Mutations of an antibody Fv directed at a DUF2769 domain-containing protein

The surface that the Fv covered on its target, a DUF2769 domain-containing protein, consisted mainly of strands and their connecting loops. It presented a patch of aromatic and aliphatic side chains, along with charged glutamates and lysines.

Target sequence: MNIQINRETLEKTTKCNKNFSCLSGRMDELCTVELNVEDKIHFVNCMTNKPCSYKMPFGYSFICQCPVRKELFNLYSI

Starting Fv: VH: QVQLKESGPGLVAPSQSLSITCTVSGLLSRYSEVNWVRQPPGKGLEWLGMIFQDGNTYYNSTLKSRLSISKDNSKSQIFLKMNSLQTIDDARYYCVRVDFPKILTMYWGQGTLVTVSA VL: QAVVTQESALTTSPGETVTLTCRSSTGDESEYAFANWVQEKPDHLFTGLIGAATGRLPGVPARFSGSLIGDKAALTITGAQTEDEAIYFCALLTSDSWVFGGGTKLTVL

Modelled complex:
């Protein structure tokens, strides 16, 4: 799969502490998008306990606020 | 169909506590939140706090010491308690619900008027 | 604390296109993903129009649309009508708080 993310999205993603592993095919660490609202709000389910600066609690769920992760889903459904 | 109805005391003496109940027509989902918002007479909107399905809450930082939000799932009710009321707390109080993905916007109750007077 | 800024008042005419804007003092774009637009009409009637920045609630007239323009959330009314005269509030979500703007009074003459 040939993944291309907008340069502006990469540049504004300043708080990633996973070295953009989502772009390198490390799929076992990827939080699964369980609900996408208007391509703006992405509820996620995470298989790992690794901390993430972009994971926002929402009741029993989490919202991913990472610009790169959101664009990855919006463009490629992964 | 989502419906919200606030029920409050109307009149509260200064320094007393306010309790308002919001009755909702359906249970909160994992993608739901309910907010409390107030509008003082002739003024804009002030967010007070919110509660999620798991019972976790967040509060307006300037009012946090006086606020408590809770729920009773068995009665489909969400509660606002505010302590130490003063006349500056005169407002119409609303419960406001968001349910993703279907209710993308804030769905508003009718509001209940609270007046603080001696 | 985040401050959300809106135009205090705008005037338009029936049939015209008008855009209301909503800007956070923080510059944090993640707050705009949750942008909500709410209409207040006389007797304290509040109606949600737009959520998730762009999502129109069913039953809201199609002339209302939400968008993100640069560092702002925007509400556009395409072909304003006299009944659109109202106060419009935006709300943005920070990490743990909703913050309302001061509201824009729209006059339709």
């Amino acid at each position: 799969m040939n993944i291309q993310i907008n340069r502006e999205t990469l540049e504004k993603t300043t708080k990633c502490n996973k070295n953009f592993s989502c772009l390198s095919g490390r799929m076992d660490e990827l939080c699964t998008v369980e609900l996408n609202v208007e391509d703006k709000i992405h509820f996620v389910n995470c298989m790992t306990n690794k901390p993430c600066s972009y994971k926002m609690p929402f009741g029993y769920s989490f919202i991913c606020q990472c610009p790169v992760r959101k664009e990855l889903f919006n463009l490629y459904s992964i | 169909q989502v419906q919200l109805k606030e029920s409050g005391p109307g009149l509260v003496a200064p320094s007393q506590s306010l309790s308002i109940t919001c009755t909702v027509s359906g249970l909160l989902s994992r993608y739901s939140e309910v907010n409390w918002v107030r509008q003082p007479p002739g003024k804009g909107l002030e967010w007070l706090g919110m509660i999620f399905q798991d019972g976790n809450t967040y509060y307006n930082s300037t009012l946090k010491s006086r606020l408590s939000i809770s729920k009773d799932n068995s009665k489909s009710q969400i509660f606002l308690k505010m302590n130490s009321l003063q006349t500056i707390d005169d407002a119409r109080y609303y419960c406001v619900r968001v349910d993703f993905p279907k209710i993308l916007t804030m769905y508003w109750g009718q509001g209940t008027l609270v007046t603080v007077s001696a | 604390q985040a401050v959300v800024t809106q135009e205090s008042a705008l005037t338009t005419s029936p049939g015209e296109t008008v855009t209301l804007t909503c800007r956070s003092s923080t510059g944090d774009e993640s707050e705009y993903a949750f942008a909500n637009w709410v209409q207040e009409k006389p007797d304290h009637l509040f109606t949600g129009l737009i959520g998730a920045a762009t999502g129109r609630l069913p039953g809201v007239p199609a002339r209302f649309s939400g968008s993100l323009i640069g560092d702002k959330a925007a509400l556009t009314i395409t072909g304003a009508q006299t009944e659109d005269e109202a106060i419009y509030f935006c709300a943005l979500l920070t990490s743990d708080s909703w913050v309302f703007g001061g509201g824009t009074k729209l006059t339709v003459l």

The prefixes H: and L: mark the binder's heavy and light chains, and residues without a prefix belong to the target. Numbering is sequential along each chain and follows no antibody convention. All structures and effects on binding were computed, and should be read as plausible estimates that were never measured.

In the starting model, H:Phe100, H:Phe52 and L:Phe34 lay on the hydrophobic patch, which included Ile41, Phe43, Phe58 and Ile63. Salt bridges joined H:Arg30 to Glu34 and L:Glu29 to Lys12. Each variant was made from, and compared with, the best design up to that point, termed the parent.

1. The predicted outcome of mutating H:tyrosine 58 to phenylalanine and L:glutamate 29 to serine was a large loss of binding. Serine could not keep the salt bridge to Lys12, and the marginal contact of H:Tyr58 with Pro57 disappeared. Elsewhere, L:Thr54 lost its hydrogen bond to Glu38 and L:Leu68 left Lys40. The missing charge pair was a plausible cause, although the mutations were not tested apart.

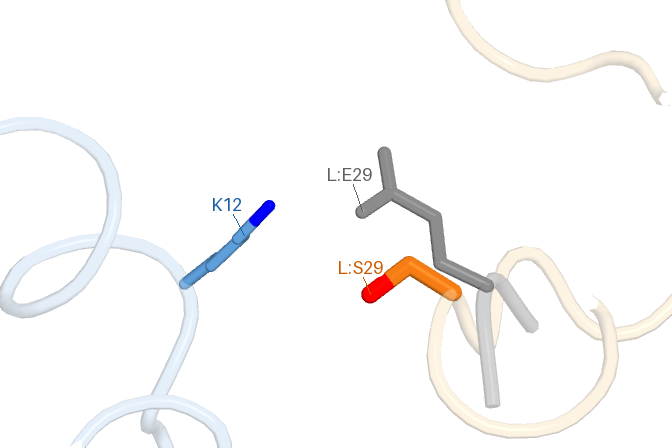
L:glutamate 29 to serine beside Lys12, with the old side chain in gray, the new one in orange and the target in blue. The close-ups each come from a single predicted structure, whose polar contacts are dashed; the text goes by what most predictions agree on, which may be fewer bonds.

2. For binding, mutating H:glutamine 53 to arginine, H:leucine 104 to phenylalanine and L:phenylalanine 34 to tyrosine was predicted to be highly detrimental. In the parent, H:Gln53 rested on Tyr60, H:Leu104 on Glu38, and L:Phe34 on Ile41, Met56 and Ile63. The variant could not be placed reliably on the target. A hydroxyl among nonpolar side chains may have been costly, as may the added bulk at the other sites.

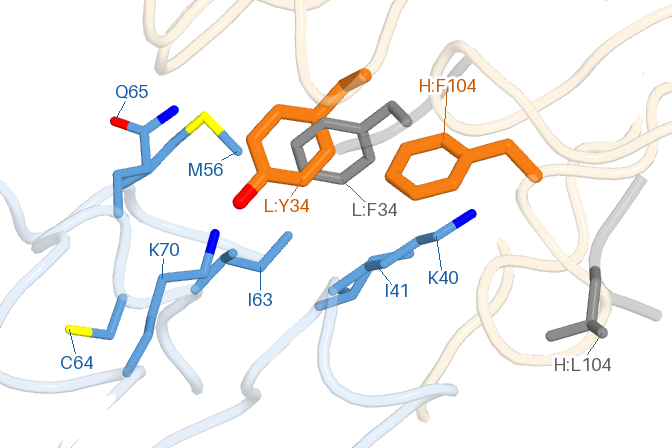
L:phenylalanine 34 to tyrosine and H:leucine 104 to phenylalanine, with target residues including Ile41, Met56 and Ile63.

3. The variant with H:tyrosine 31 to histidine and H:phenylalanine 52 to tyrosine seemed, in the model, to bind far less strongly than the parent. H:Tyr31 had hydrogen-bonded to Glu34 and lain against Leu35 and Phe43, while H:Phe52 had covered Phe58 and Gly59. Both mutations were conservative, yet no dependable binding mode emerged, so the contacts could not show which was responsible.

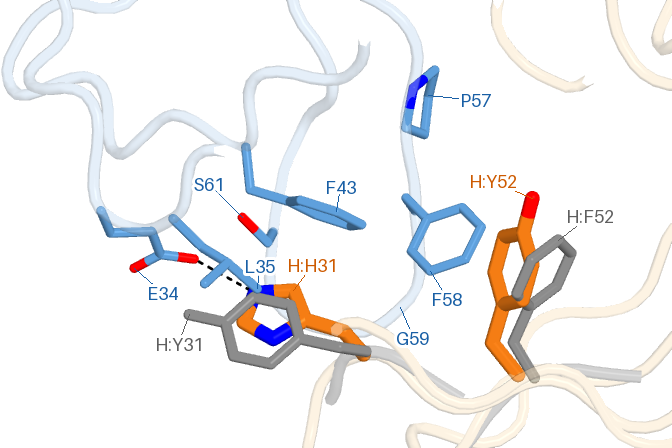
H:tyrosine 31 to histidine and H:phenylalanine 52 to tyrosine, near Glu34, Leu35, Phe43, Phe58 and Gly59.

4. Relative to the parent, mutating H:phenylalanine 52 to serine and H:aspartate 54 to asparagine greatly weakened the predicted association. The original pair had covered the stretch from Phe58 to Tyr60, and the position of their replacements was uncertain. Because glycine leaves the backbone exposed, a flat ring can lie close against Gly59, and serine was probably too small to do the same.

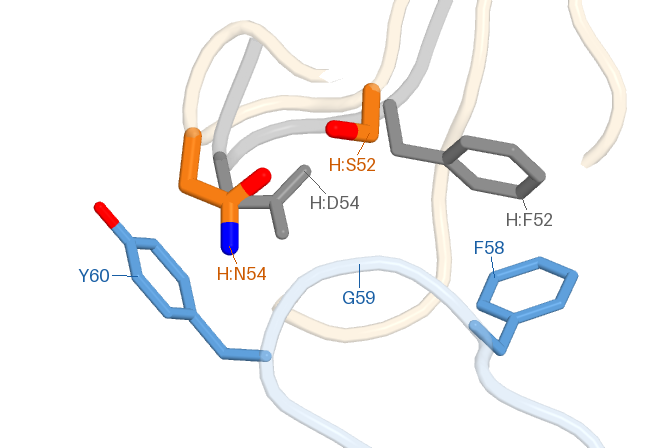
H:phenylalanine 52 to serine and H:aspartate 54 to asparagine, superimposed on the parent's pose beside Phe58, Gly59 and Tyr60.

5. The binder bearing H:tyrosine 31 to tryptophan, H:phenylalanine 100 to glycine and L:glycine 55 to glutamate was expected to engage the target much less tightly than the parent. H:Phe100 had sat among Val37, Ile41, Phe43 and Phe58, and removing its ring presumably left that patch uncovered. Tryptophan also added bulk near Glu34, and glutamate brought a like charge toward Glu38. Without a trustworthy complex, these explanations remained conjecture.

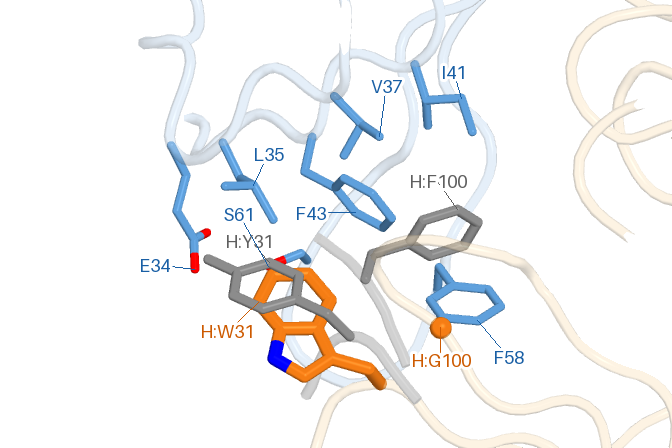
H:tyrosine 31 to tryptophan and H:phenylalanine 100 to glycine, near Glu34, Val37, Ile41, Phe43 and Phe58.

6. The computed outcome of mutating H:phenylalanine 52 to tyrosine, L:glutamate 29 to aspartate and L:threonine 54 to leucine was a severe loss of binding. The variant's contacts could not be established. Aspartate had less reach toward Lys12, and leucine could not replace the threonine's hydrogen bond to Glu38. H:Tyr52, shared with variant 3, also came under suspicion.

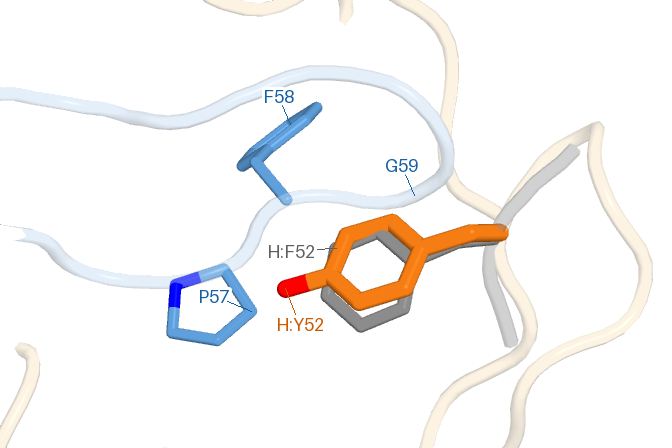
H:phenylalanine 52 to tyrosine, overlaid on the parent's pose with Pro57, Phe58 and Gly59.

7. As far as modelled binding went, mutating H:arginine 30 to lysine, H:phenylalanine 52 to tyrosine and L:serine 95 to isoleucine was very harmful. H:Arg30 had paired with Glu34 while lying on Tyr60 and hydrogen-bonding to its backbone, whereas L:Ser95 had only grazed Met56. No clear arrangement was found for the variant. Lysine may have been unable to serve both partners as the broad guanidinium group did, but H:Tyr52 again confounded the comparison.

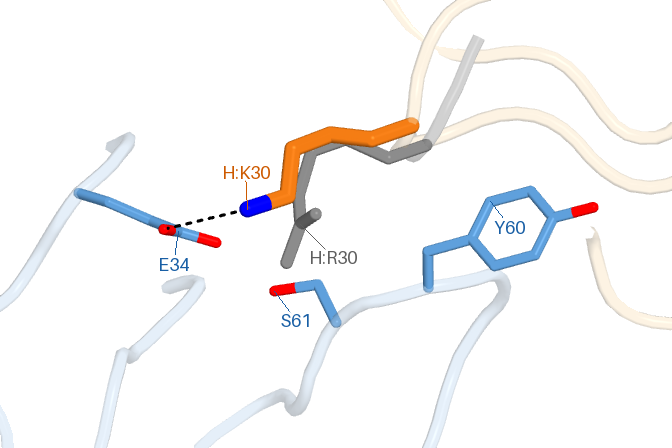
H:arginine 30 to lysine, with Glu34, Tyr60 and Ser61.

8. With H:arginine 30 mutated to valine and L:threonine 94 to tryptophan, the Fv appeared by prediction to bind much more weakly than the parent. Valine offered neither the charge for Glu34 nor a side-chain donor for the Tyr60 backbone. Tryptophan put a large ring where threonine had just brushed Met56. Either could have accounted for the loss, and the complex was too uncertain to decide between them.

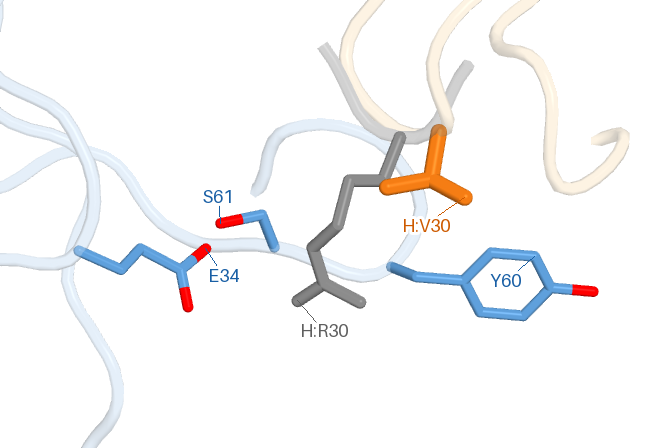
H:arginine 30 to valine, laid onto the parent's pose beside Glu34, Tyr60 and Ser61.

9. Compared with the parent, mutating H:tyrosine 58 to phenylalanine and L:glutamate 29 to lysine sharply weakened the computed association. The acidic partner of Lys12 became a like charge, and no reliable placement resulted. Together with variant 1, this suggested that the salt bridge mattered. Both variants also carried H:Phe58, however, so a role for the lost hydroxyl could not be excluded.

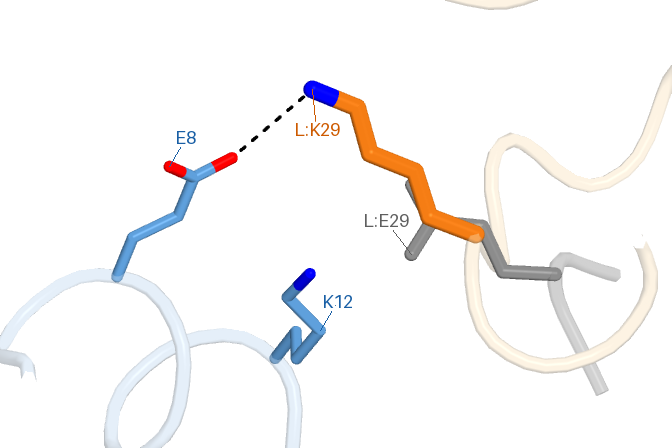
L:glutamate 29 to lysine, with Glu8 and Lys12.

10. The binder bearing H:glutamate 33 to glutamine and L:aspartate 96 to glutamine was predicted to engage the target more tightly than the parent. H:Gln33 lay against Phe58 as the glutamate had, but without holding a charge beside the ring. L:Asp96 had made no lasting contact, whereas the longer L:Gln96 reached Met56 and hydrogen-bonded to the Pro57 backbone. Neutral amides probably suited this nonpolar stretch better than acids did, and both mutations were carried forward in the new parent.

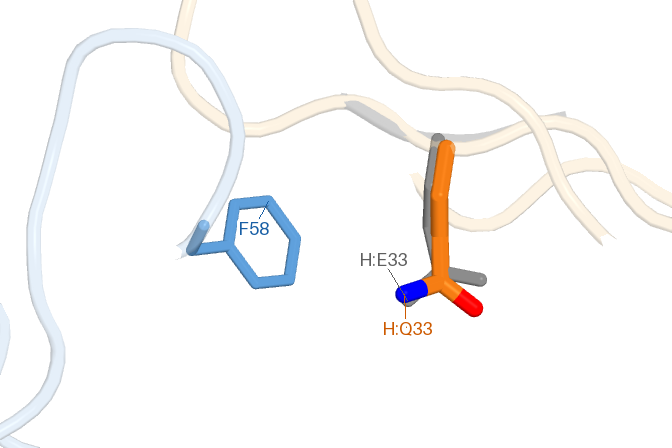
H:glutamate 33 to glutamine, beside Phe58.

11. The modelled outcome of mutating H:serine 32 to tyrosine and L:alanine 33 to leucine was a large loss of binding. H:Ser32 had been at the very edge of contact with Phe58, and L:Ala33 had rested against Lys40. Both replacements were bulkier, so crowding was a reasonable inference, although the variant gave no dependable structure in which to check it.

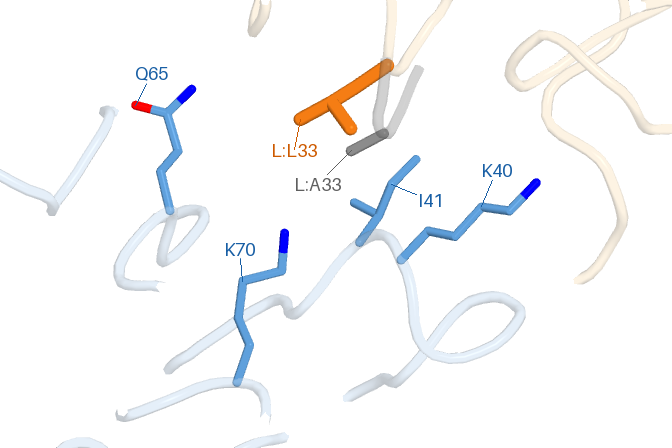
L:alanine 33 to leucine, with Lys40, Ile41, Gln65 and Lys70.

12. In terms of predicted binding, mutating H:arginine 30 to serine and L:phenylalanine 34 to valine was strongly detrimental. The arginine had engaged Glu34, Tyr60 and Ser61, and the phenylalanine had spanned Ile41, Met56 and Ile63. How the variant sat on the target was unresolved. The shorter side chains probably gave up both polar and hydrophobic contacts.

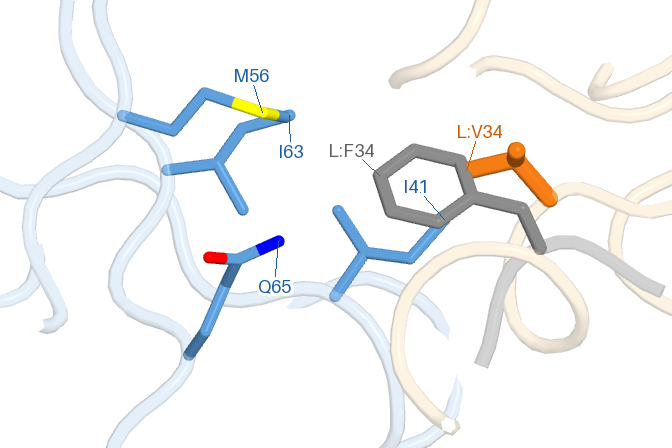
L:phenylalanine 34 to valine, with Ile41, Met56, Ile63 and Gln65.

13. The variant with L:phenylalanine 34 to isoleucine and L:threonine 54 to aspartate seemed, as computed, to bind less strongly than the parent. L:Ile34 kept Ile41 but lost Met56 and Ile63, and L:Asp54 exchanged the hydrogen bond to Glu38 for a salt bridge to Lys40. L:Leu93 gained contact with Met56, but L:Ala33 and L:Leu68 left Lys40, and L:Ala52 left Glu38. The new charge pair apparently did not make up for the lost packing.

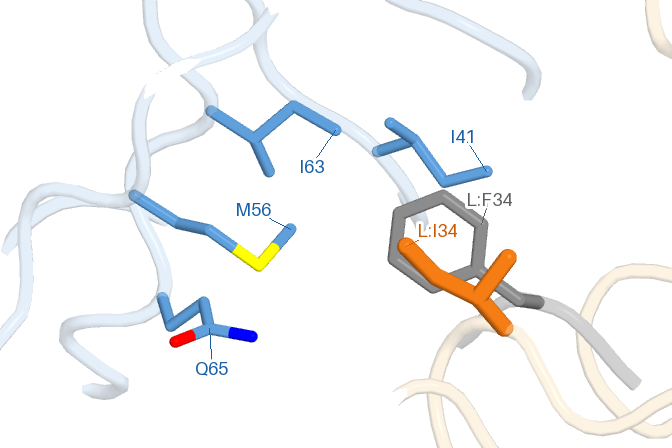
L:phenylalanine 34 to isoleucine, with Ile41, Met56, Ile63 and Gln65.

14. Relative to the parent, mutating H:tyrosine 31 to histidine, H:phenylalanine 52 to histidine and H:proline 101 to glycine strengthened the predicted association. H:His31 kept the hydrogen bond to Glu34 and the contacts with Leu35 and Phe43, and H:His52 still covered Phe58 and Gly59. H:Gly101 only skimmed Leu35, on which the proline had rested. L:Thr54 moved its hydrogen bond from Glu38 to Lys40, while H:Phe100 lost Val37 and L:Phe34 lost Met56. These contacts did not readily explain the gain, although glycine may have let the loop settle differently. Since H:His31 had also appeared in variant 3, the accompanying mutations evidently mattered. All three were carried forward.

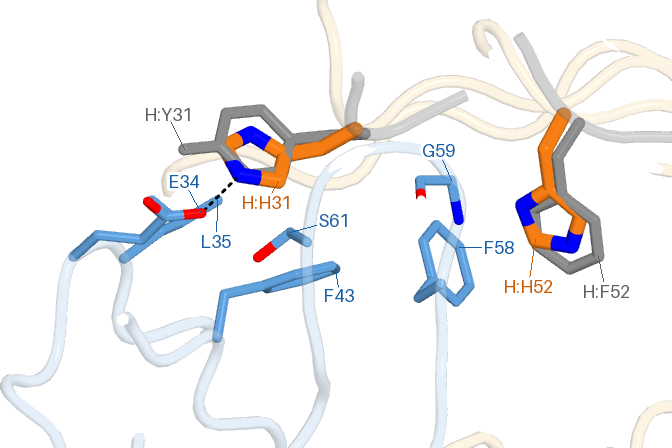
H:tyrosine 31 to histidine and H:phenylalanine 52 to histidine, near Glu34, Leu35, Phe43, Phe58 and Gly59.

15. The binder bearing L:serine 30 to aspartate, L:alanine 33 to aspartate and L:alanine 53 to threonine was expected to engage the target about as tightly as the parent. L:Asp33 stayed against Lys40 and added a salt bridge to Lys70, L:Thr53 made fuller contact with Lys40, and L:Asp30 remained at the fringe of Gln65. The cost of desolvating the new polar groups may have offset these additions, and the parent was retained.

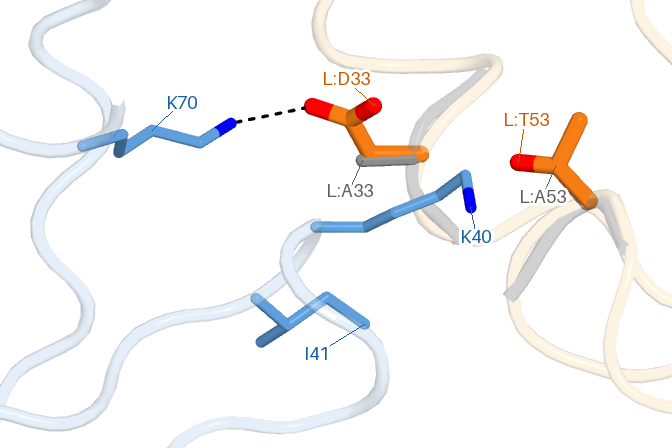
L:alanine 33 to aspartate and L:alanine 53 to threonine, with Lys40, Ile41 and Lys70.

16. The predicted outcome of mutating H:glycine 101 to aspartate, H:leucine 104 to methionine and L:alanine 52 to proline was a large loss of binding. H:Met104 and L:Pro52 both settled against Ile41, H:Phe100 reached Ile63, and L:Asp28 paired with Lys15. However, H:Asp101 held a charge near the nonpolar Leu35 and Val37, H:Arg30 lost its packing and hydrogen bond with Tyr60, and H:His52 left Gly59. The hold on that target loop may have been worth more than the contacts gained.

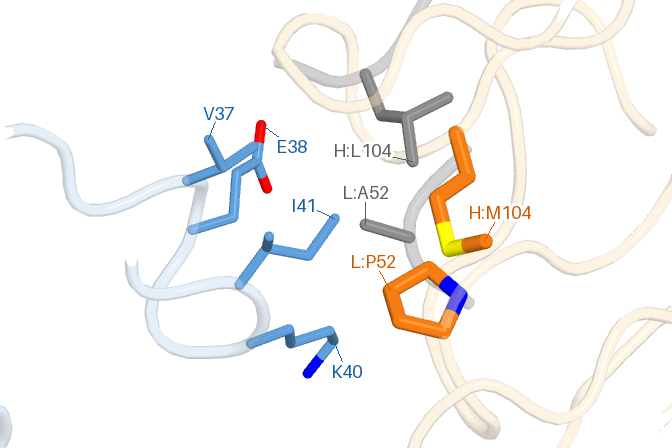
L:alanine 52 to proline and H:leucine 104 to methionine, with Val37, Glu38, Lys40 and Ile41.

17. For computed binding, mutating H:phenylalanine 100 to arginine, H:isoleucine 103 to lysine and L:phenylalanine 34 to arginine was highly detrimental. The phenylalanines had together covered Ile41, Phe43, Phe58 and Ile63, and H:Ile103 had lain against Glu38. No credible complex was obtained. Lysine might in principle have paired with Glu38, but burying arginines on the hydrophobic patch probably carried a much greater penalty.

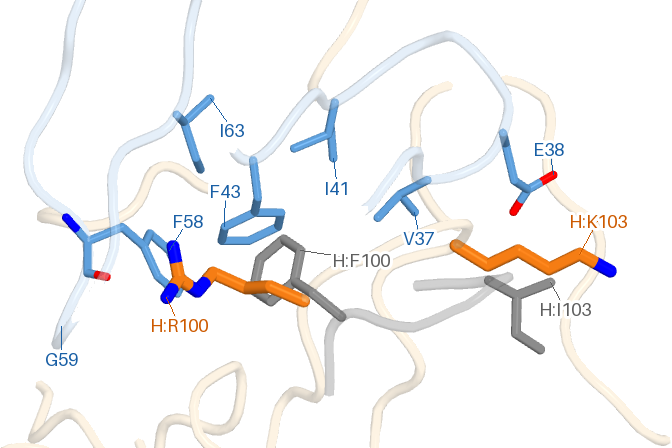
H:phenylalanine 100 to arginine and H:isoleucine 103 to lysine, superimposed on the parent's pose near Glu38, Ile41, Phe43 and Phe58.

The best design overall was variant 14, which combined H:Gln33 and L:Gln96 with H:His31, H:His52 and H:Gly101. Its interface was modelled with confidence, and it was predicted to bind far better than the starting Fv.

Final Fv: VH: QVQLKESGPGLVAPSQSLSITCTVSGLLSRHSQVNWVRQPPGKGLEWLGMIHQDGNTYYNSTLKSRLSISKDNSKSQIFLKMNSLQTIDDARYYCVRVDFGKILTMYWGQGTLVTVSA VL: QAVVTQESALTTSPGETVTLTCRSSTGDESEYAFANWVQEKPDHLFTGLIGAATGRLPGVPARFSGSLIGDKAALTITGAQTEDEAIYFCALLTSQSWVFGGGTKLTVL

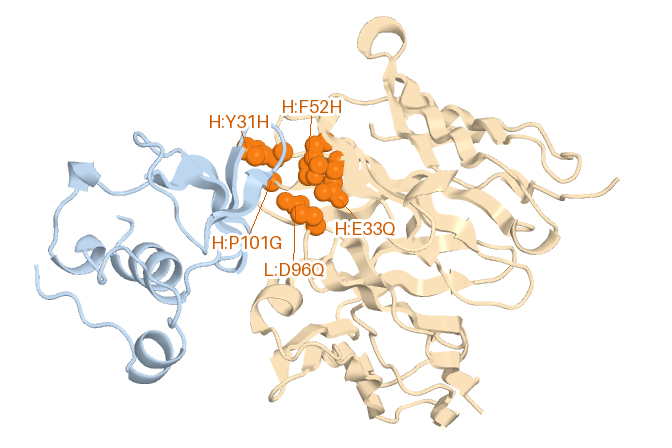
The final complex, with the target in pale blue, the binder in pale orange and the side chains that differ from the start as orange spheres.

Taken together, the predictions favored nonpolar aromatic rings on the target's hydrophobic patch, with H:Phe100 over Ile41, Phe43 and Phe58, and L:Phe34 over Ile41 and Ile63. They favored H:Arg30 to link Glu34 with Tyr60, a hydrogen-bonding ring such as H:His31 beside Glu34, and histidine or phenylalanine at H:52 against Phe58 and Gly59. Along Met56 to Phe58, the neutral pair H:Gln33 and L:Gln96 was preferred to acids. The best design also kept L:Glu29 opposite Lys12, and the small L:Ala33, L:Ala52 and L:Thr54 around Lys40.

The predictions disfavored variants that shrank or charged the central phenylalanines, replaced H:Arg30 or L:Glu29, or placed tyrosine or serine at H:52. Variants that added salt bridges to the surrounding lysines brought no predicted gain. Because every variant carried more than one mutation, each of these preferences remained an inference from combinations.